# Fitting a nanobody to the edge of a SnoaL-like domain

How does a binder grip a surface where greasy side chains lie among charged ones? On this SnoaL-like domain-containing protein from Alphaproteobacteria, the site combines nonpolar patches on helices with acidic residues, arginines and exposed backbone. Covering the nonpolar parts releases water, but each polar group buried along with them needs a new partner.

Target sequence: MDNAERMAIARACVDTSNDHDVDRIATMLAPDVAYRSSGVGAHDGAEAILAMNQVFFADYPDVCCDPENSRSIPDDEVEFDFTITLAGASHRGVERVFVGDNGRITRVEVER

Starting nanobody (VHH): EVQLVESGGGLVQAGGSLRLSCVASGITDGGRNIAWYRQPPGNERDWVATIVFDFELNADSVKGRFTVSRDNAKNTLYLQMNSLEPEDTATYYCWDRYSEIWGQGTLVTVSS

Predicted structure:
Amino acid sequence: MDNAERMAIARACVDTSNDHDVDRIATMLAPDVAYRSSGVGAHDGAEAILAMNQVFFADYPDVCCDPENSRSIPDDEVEFDFTITLAGASHRGVERVFVGDNGRITRVEVER
Amino acid sequence: EVQLVESGGGLVQAGGSLRLSCVASGITDGGRNIAWYRQPPGNERDWVATIVFDFELNADSVKGRFTVSRDNAKNTLYLQMNSLEPEDTATYYCWDRYSEIWGQGTLVTVSS
């Protein structure tokens, strides 16, 4: 997979999350996807991640993540800096999105 | 064995349109992992467009001008190219991500 294609898939994931469209996010995840976040903790499997997303979007209905400086790194990884707005306050962090062979997301890591 | 055959290339005037076809055979995944790439003269192959699930993804250089679609009954991926520019001159390939097989390519020449 070309790095530009991998980055485009990762960006589509961010855009779908900013729409708070949990059903559409579900189509992008591998069944055994892993989520690791300094903010919302560890979640394993698509069902657990979608449940966490539903609670998160309900708690923060105006949440928006603004990615920048997207870069491809080894091991199917796309990394970007981001600014997230949570209840009117801005936070910065780094996110890594892992895109598997079939274009599904296999892992997400968030540091903020 | 996966085989991919591109067709529909040719000479077209700037501002014109072409529709490329990629016919796939021997595919076990219904063609879900096929992407369009292009190789400009003297350059490397670059990603052009992909369908991933219900997402159409395009490289920035062709966004708004190219549309990718799929006919599952014919195992065919299409690339509709509108508002063609001389910089779109390239050999266009389809690529199966899973098998890593390339088609033979179809040449597109855009004259000013």
């Amino acid at each position: 997979m070309d790095n530009a294609e991998r980055m485009a898939i990762a960006r589509a994931c961010v855009d779908t999350s900013n729409d708070h469209d949990v059903d559409r996010i579900a189509t992008m995840l591998a069944p055994d996807v892993a989520y690791r976040s300094s903010g919302v903790g560890a979640h394993d499997g698509a069902e657990a991640i979608l449940a966490m997303n539903q609670v998160f979007f309900a708690d923060y209905p105006d949440v928006c993540c603004d990615p920048e400086n997207s870069r491809s790194i080894p091991d199917d990884e796309v990394e970007f800096d981001f600014t997230i707005t949570l209840a009117g306050a801005s936070h910065r962090g780094v996110e890594r999105v892992f895109v598997g062979d079939n274009g599904r997301i296999t892992r997400v890591e968030v540091e903020r | 064995e996966v085989q991919l055959v591109e067709s529909g290339g040719g000479l077209v005037q700037a501002g014109g349109s072409l529709r490329l076809s990629c016919v796939a055979s021997g595919i076990t995944d219904g063609g879900r992992n096929i992407a369009w790439y292009r190789q400009p003269p003297g350059n490397e192959r670059d990603w052009v467009a992909t369908i991933v699930f219900d997402f159409e993804l395009n490289a920035d250089s062709v966004k708004g001008r190219f549309t990718v679609s799929r006919d599952n009954a014919k195992n065919t991926l299409y690339l509709q190219m509108n508002s063609l520019e001389p910089e779109d001159t390239a050999t266009y390939y389809c690529w199966d991500r899973y098998s890593e097989i390339w088609g033979q390519g179809t040449l597109v020449t855009v004259s000013s």

All structures and outcomes here are predictions, and none has been tested at the bench. Residues are numbered sequentially along each chain, without an antibody numbering scheme.

At the outset, the binder's framework residues Tyr37 and Trp47 hold the target's Asp2, while its Tyr37, Thr50 and Arg97 converge on the target's Glu5. CDR2 lies against the helices, and CDR3 covers the target's Met1. Each candidate is built from, and compared with, the best design so far, called the parent sequence.

## The CDR2 and CDR3 contacts

Candidate 1. What happens with glycine in place of Asp54 and aspartate in place of Tyr98? The binder's Asp54 only grazes the target's Arg24, and Tyr98 has no lasting contact.

Result: The modelled interface improves, and both changes enter the parent sequence. Gly54 still grazes Arg24, and Asp98 brushes the target's Asn102. Such faint contacts explain little, and neither change can be credited alone.

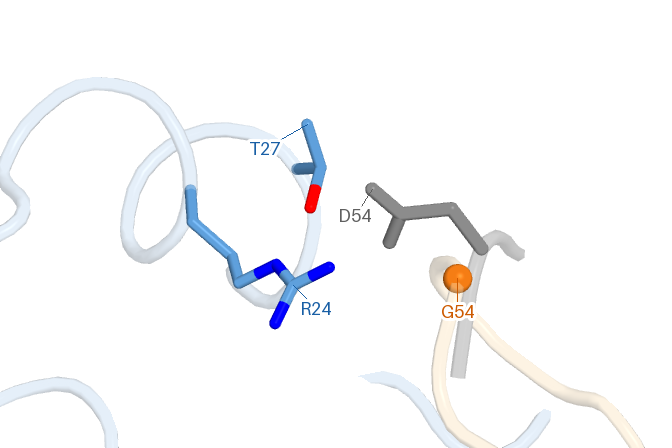
Glycine in place of Asp54 near Arg24 and Thr27, with the old side chain gray, the new residue orange and target residues blue. The close-ups each come from a single predicted structure, whose polar contacts are dashed; the text goes by what most predictions agree on, which may be fewer bonds.

Candidate 2. Does tyrosine in place of Phe53 make a difference? The binder's ring rests on the target's Thr27, Met28, Gly103 and Arg104.

Result: The change is predicted to be neutral, so Phe53 stays. Tyr53 keeps Thr27 and Met28 and hydrogen-bonds to the Gly103 backbone, but no longer packs on Arg104. The gain and loss may cancel.

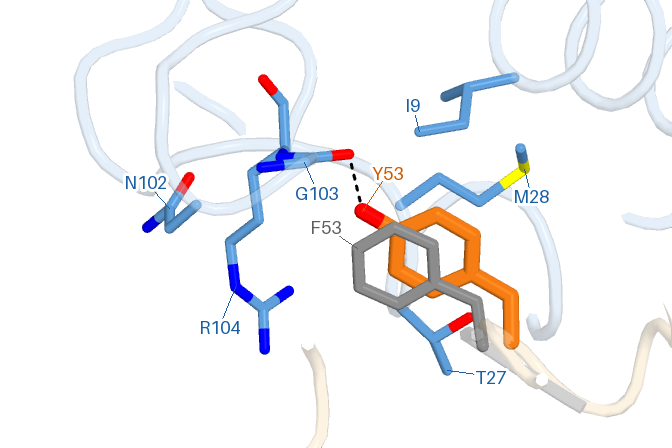
Tyrosine in place of Phe53, beside the target's Thr27, Met28, Gly103 and Arg104.

Candidate 3. What about valine in place of Phe53, together with tryptophan in place of Arg97? Phe53 covers the patch just described, while Arg97 forms a salt bridge with the target's Glu5 and lies against its Met1, Asp101 and Asn102.

Result: The calculation strongly disfavors the pair, which is dropped. No reliable binding mode emerges. Valine may be too short for the patch, or tryptophan too bulky for its slot, but the two effects cannot be separated.

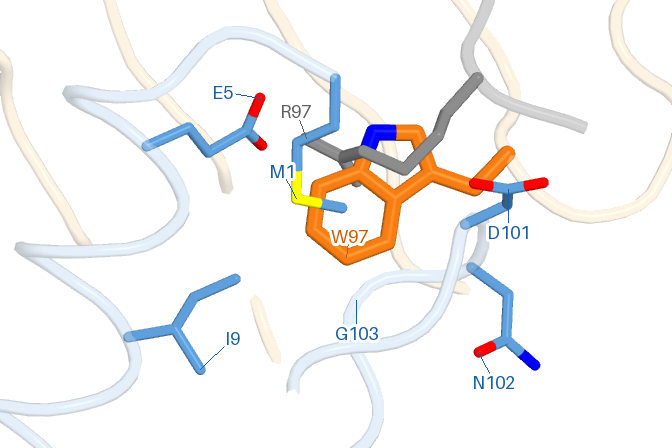
Tryptophan in place of Arg97, near the target's Met1, Glu5, Asp101 and Asn102.

## Around the target's Glu5 and the neighboring surface

Candidate 4. How does the binder fare with tyrosine in place of Ala35 and methionine in place of Arg97? Ala35, in CDR1, lightly touches the target's Glu5, the salt-bridge partner of Arg97.

Result: This candidate underperforms badly in silico and is set aside. Its position on the target is uncertain. A large ring at 35 could crowd Glu5 just as that carboxylate loses its positive partner.

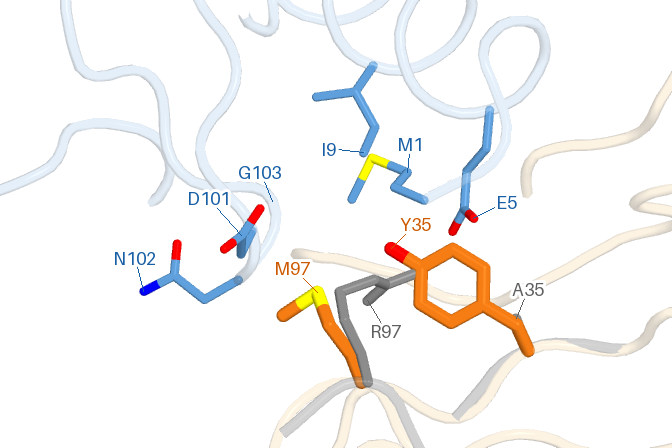
Tyrosine in place of Ala35 and methionine in place of Arg97, laid onto the parent's pose near the target's Met1, Glu5 and Asn102.

Candidate 5. What follows from phenylalanine in place of Thr50 and aspartate in place of Phe55? The binder's Thr50 touches and hydrogen-bonds to the target's Glu5, and Phe55 leans on the target's Ala12, Arg24 and Met28.

Result: The modelled interface deteriorates sharply, and neither change is kept. There is no trustworthy pose to inspect. Phenylalanine cannot replace the hydroxyl's bond to Glu5, and aspartate brings charge to a partly nonpolar patch, so either could be responsible.

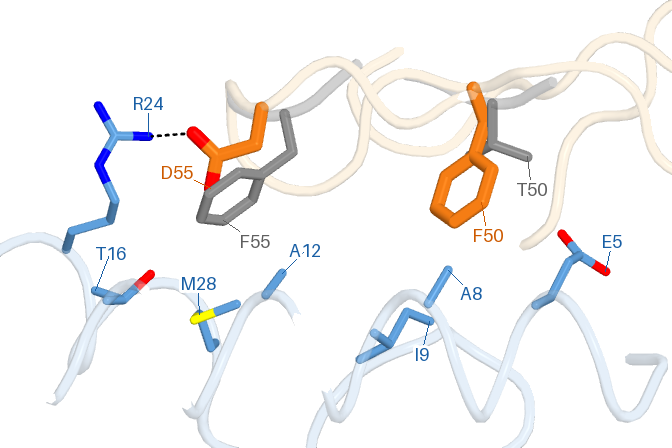
Phenylalanine in place of Thr50 and aspartate in place of Phe55, with the target's Glu5, Ala12, Arg24 and Met28.

Candidate 6. And aspartate in place of Phe53, with leucine in place of Asp98? Phe53 spans the target's Thr27, Met28, Gly103 and Arg104, whereas Asp98 just reaches its Asn102.

Result: The combination is predicted to be harmful and is discarded. The model cannot place this binder with confidence. Putting a carboxylate against Met28 is plausibly costly, though the change at 98 may contribute.

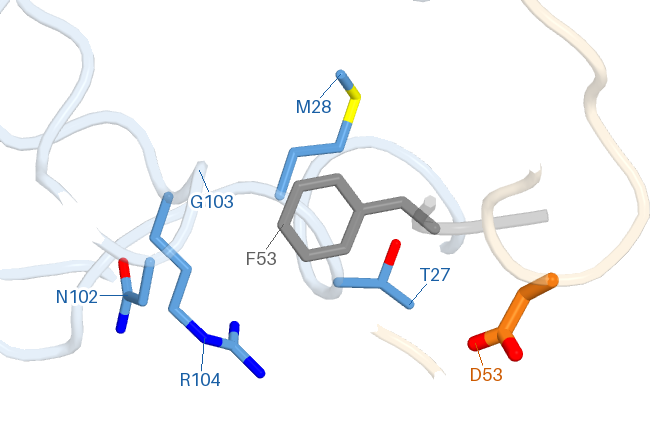
Aspartate in place of Phe53, laid onto the parent's pose beside the target's Thr27, Met28 and Arg104.

## CDR2 against the helices, and the flanking loops

Candidate 7. What is the effect of tyrosine in place of Val52 and leucine in place of Glu56? The binder's Val52 skims the target's Ile9, and Glu56 makes no persistent contact.

Result: The calculation favors this candidate, which becomes the parent sequence. Tyr52 packs against the target's Ile9, Met28 and Gly103 and hydrogen-bonds to the Gly103 backbone. The binder's Asn33 gains a bond to the target's Asn102 backbone, while Phe53 gives up Met28 and Gly103. Leu56 stays clear of the target, making tyrosine the likelier contributor, although this pair does not isolate it.

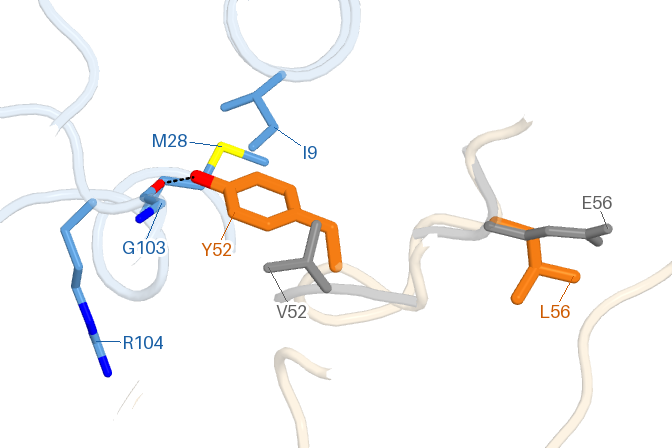
Tyrosine in place of Val52 and leucine in place of Glu56, with the target's Ile9, Met28 and Gly103.

Candidate 8. How does proline in place of Phe55 fare? In this parent sequence, the ring touches the target's Ala12, Thr16, Arg24 and Met28.

Result: Proline is predicted to be deleterious, and Phe55 remains. Pro55 reaches only Arg24. It surrenders packing without offering a polar side chain in return, and its rigid backbone may also strain the loop.

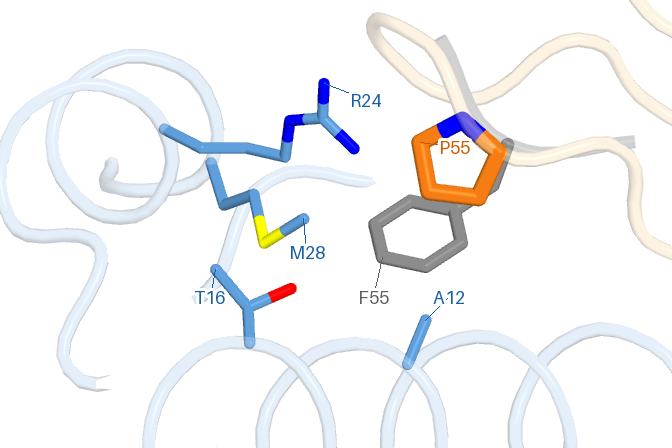
Proline in place of Phe55, near the target's Ala12, Thr16, Arg24 and Met28.

Candidate 9. Does aspartate in place of Glu100 matter? This CDR3 residue has no stable contact with the target.

Result: The change is predicted to be beneficial and is carried forward. Asp100 makes no stable contact either, so the contacts do not explain the gain.

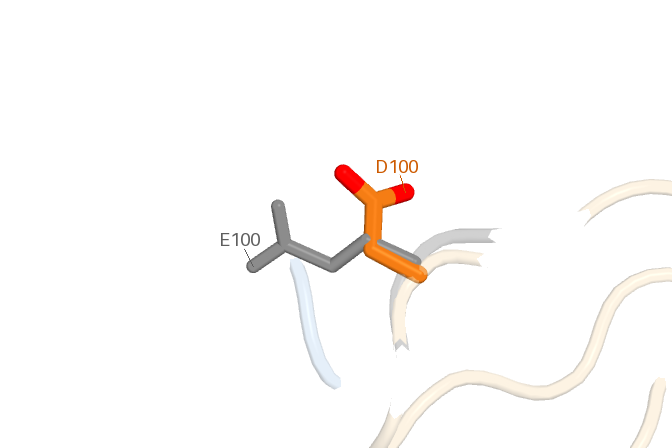
Aspartate in place of Glu100, with no target residue close enough to draw.

Candidate 10. What comes of methionine in place of Asn33 and phenylalanine in place of Tyr52? These binder residues hydrogen-bond to the target's backbone at Asn102 and Gly103, respectively, and Tyr52 also packs on Ile9, Met28 and Gly103.

Result: The modelled interface deteriorates, so the parent sequence stands. Met33 touches the target's Glu5, Ile9 and Gly103, and Phe52 now lies on its Gly103 and Arg104. Both backbone bonds vanish, as does the contact of the binder's Trp95 with Met1. Nonpolar contact seems a poor substitute here, though the cost cannot be divided between the changes.

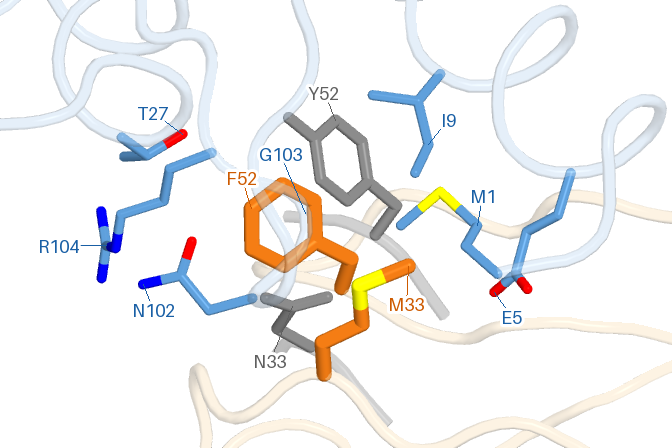
Methionine in place of Asn33 and phenylalanine in place of Tyr52, near the target's Glu5, Ile9, Asn102, Gly103 and Arg104.

Candidate 11. What does leucine in place of Gly31 do? This CDR1 glycine does not regularly meet the target.

Result: The candidate outperforms its parent in silico, and Leu31 is adopted. It too stays off the target. The binder's Arg32 now approaches the target's Arg104, a pairing of like charges that would hardly help. An effect on loop shape is possible, but the contacts offer no explanation.

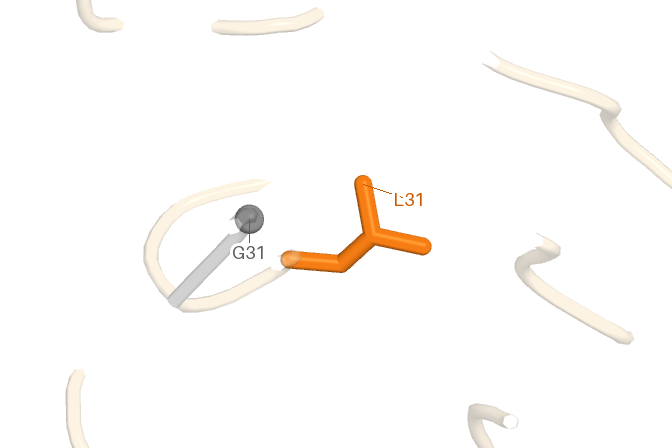
Leucine in place of Gly31, with no target residue within drawing range.

## The surface around the target's Ile9, Met28 and Gly103

Candidate 12. What happens with isoleucine in place of Tyr52? The binder's tyrosine now touches the target's Ile9, Ala12, Met28 and Gly103 and retains its bond to the Gly103 backbone.

Result: Isoleucine is disfavored by the calculation and is not kept. It touches only Gly103. The binder's Gly54 backbone gains a bond to the target's Arg24, but Phe55 loses the target's Asp15, and Asp98 loses a salt bridge it had formed with Arg104. This single change suggests that tyrosine's reach and hydroxyl matter more than hydrophobicity alone.

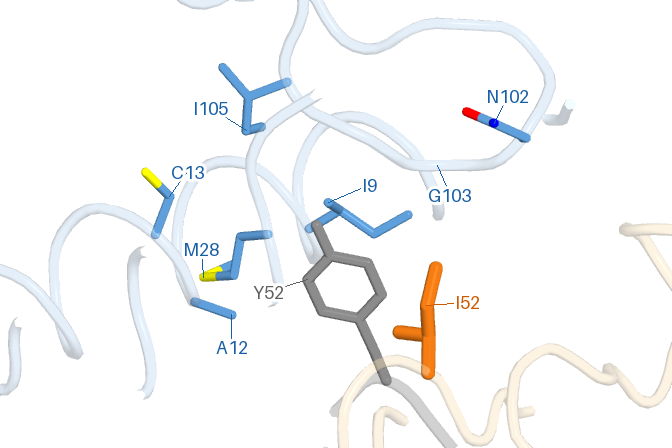
Isoleucine in place of Tyr52, among the target's Ile9, Ala12, Met28 and Gly103.

Candidate 13. What about leucine in place of Arg97? The binder's arginine pairs with the target's Glu5 and rests on its Asn102.

Result: The change is predicted to be harmless but brings no gain, so Arg97 stays. Leu97 keeps the Asn102 contact without the salt bridge. Perhaps the binder's Tyr37 and Thr50 satisfy Glu5 well enough. Lost charge alone therefore seems unlikely to explain candidates 3 and 4, although their parent sequence was different.

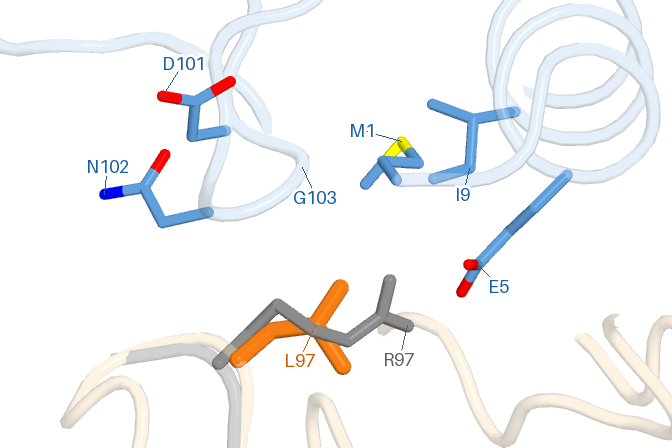
Leucine in place of Arg97, near the target's Glu5 and Asn102.

Candidate 14. How does methionine in place of Phe55 compare? The ring currently contacts the target's Ala12, Asp15, Arg24 and Met28.

Result: The modelled interface is essentially unchanged, and Phe55 is retained. Met55 preserves all these contacts except Asp15, suggesting that a flexible nonpolar chain can do much the same job as the ring.

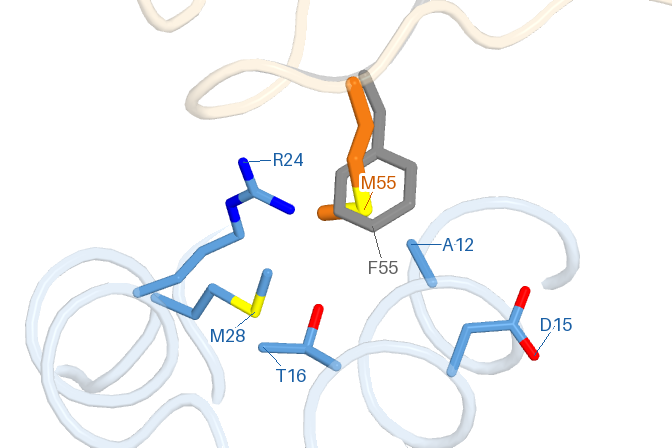
Methionine in place of Phe55, beside the target's Ala12, Asp15, Arg24 and Met28.

Candidate 15. What follows from leucine in place of Arg32 and valine in place of Tyr52? The binder's Arg32 sits near the target's like-charged Arg104, while Tyr52 links the target's Ile9, Ala12 and Met28 to Gly103.

Result: The pair is predicted to be strongly deleterious and is dropped. Leu32 has no lasting contact, and Val52 scarcely reaches Ile9. The binder's Arg97 picks up the target's Asp101, but Phe53 loses Thr27, Phe55 loses Asp15, and the bridge from Asp98 to Arg104 breaks. Any relief of repulsion is probably outweighed by losing tyrosine, in keeping with candidate 12.

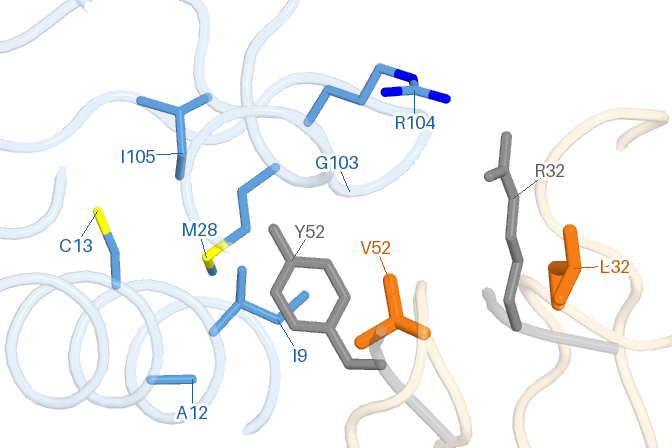
Leucine in place of Arg32 and valine in place of Tyr52, with the target's Ile9, Met28, Gly103 and Arg104.

Candidate 16. What is the effect of serine in place of Phe55 and tyrosine in place of Asn58? Phe55 lies across the target's Ala12, Asp15, Arg24 and Met28, and Asn58 has no regular partner on the target.

Result: Together the changes are predicted to be helpful, and both join the parent sequence. Ser55 trades the ring's packing for a hydrogen bond to Arg24, while Tyr58 stays off the target. A small, uncharged polar group may suit this arginine, but an indirect contribution from Tyr58 cannot be excluded.

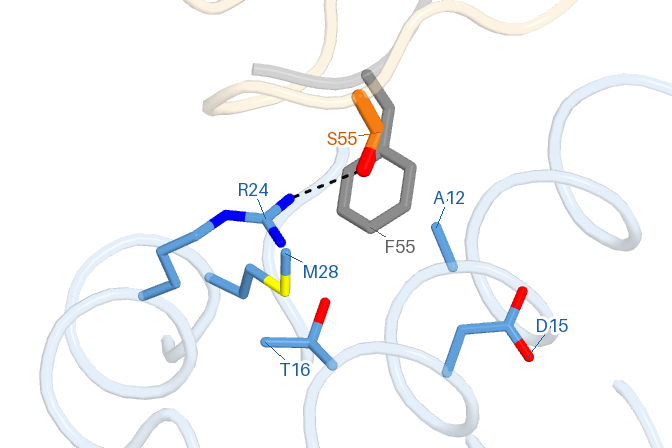
Serine in place of Phe55 and tyrosine in place of Asn58, with the target's Ala12, Asp15, Arg24 and Met28.

Candidate 17. How does leucine in place of Phe53 fare? The binder's phenylalanine packs on the target's Thr27, Met28 and Arg104, and its backbone hydrogen-bonds to Arg24.

Result: Leucine underperforms in silico, so Phe53 stays. Leu53 holds Met28 and Arg104 but loses Thr27 and the bond to Arg24. Since tyrosine was tolerated earlier, a broad aromatic face appears to suit this position.

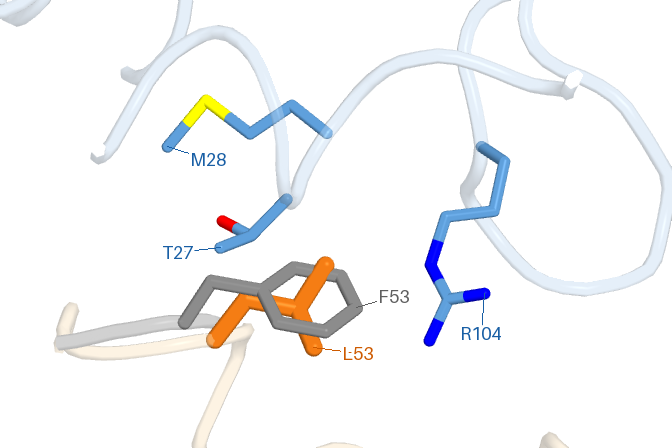
Leucine in place of Phe53, against the target's Thr27, Met28 and Arg104.

Candidate 18. And leucine in place of Tyr52? The binder's tyrosine contacts the target's Ile9, Met28 and Gly103, with its hydrogen bond to the Gly103 backbone intact.

Result: The modelled interface deteriorates greatly, and the change is rejected. Leu52 touches only Ile9, and neighboring Phe53 loses both Met28 and its backbone bond to Arg24. Tyrosine apparently helps seat the surrounding loop as well as making its own contacts.

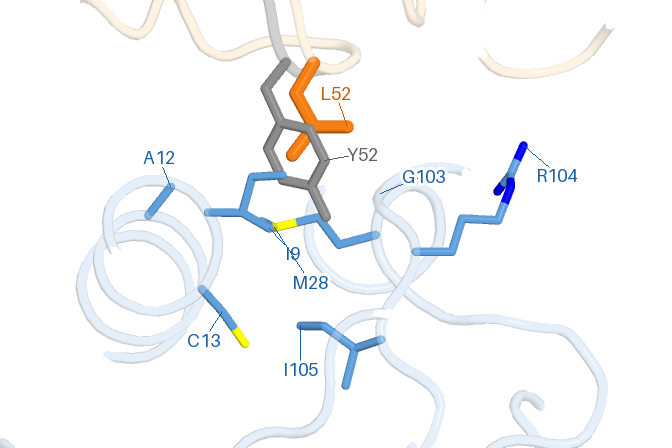
Leucine in place of Tyr52, among the target's Ile9, Met28 and Gly103.

## What this target wants from a binder

The best design overall is candidate 16: EVQLVESGGGLVQAGGSLRLSCVASGITDGLRNIAWYRQPPGNERDWVATIYFGSLLYADSVKGRFTVSRDNAKNTLYLQMNSLEPEDTATYYCWDRDSDIWGQGTLVTVSS

It carries Leu31, Tyr52, Gly54, Ser55, Leu56, Tyr58, Asp98 and Asp100. The calculation favors it by a wide margin over the starting design and models its interface with confidence.

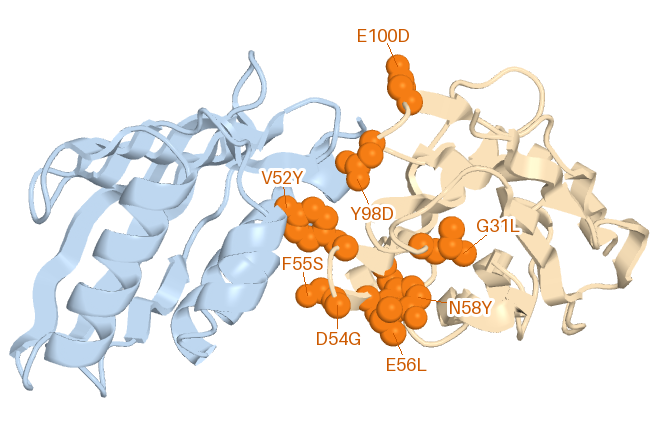
The whole final complex, with the target pale blue, the binder pale orange and side chains that differ from the start shown as orange spheres.

The predictions most clearly favor an aromatic pair in the binder's CDR2. Position 52 prefers tyrosine, which covers the target's Ile9 and Met28 while bonding to the Gly103 backbone. Position 53 prefers a ring over the target's Thr27 and Met28. Position 55 is more permissive, accepting phenylalanine, methionine or, alongside Tyr58, a serine that bonds to the target's Arg24.

Around this core, the favored design keeps the binder's Tyr37 and Thr50 bonded to the target's Glu5, Asn33 bonded to the Asn102 backbone, and Asp98 paired with Arg104. The binder's Trp47, Leu57 and Trp95 cover the target's N-terminal region. None of these was changed alone, so their individual importance is uncertain. Position 97 accepts leucine as well as arginine, and Leu31 and Asp100 are predicted to help without touching the target.

The predictions argue against aliphatic side chains at binder positions 52 and 53 and against proline at 55. More tentatively, because the evidence comes from paired changes, they disfavor aspartate at 53 or 55, removing the hydrogen-bonding group at 33, and crowding the target's Glu5 with rings at 35, 50 or 97.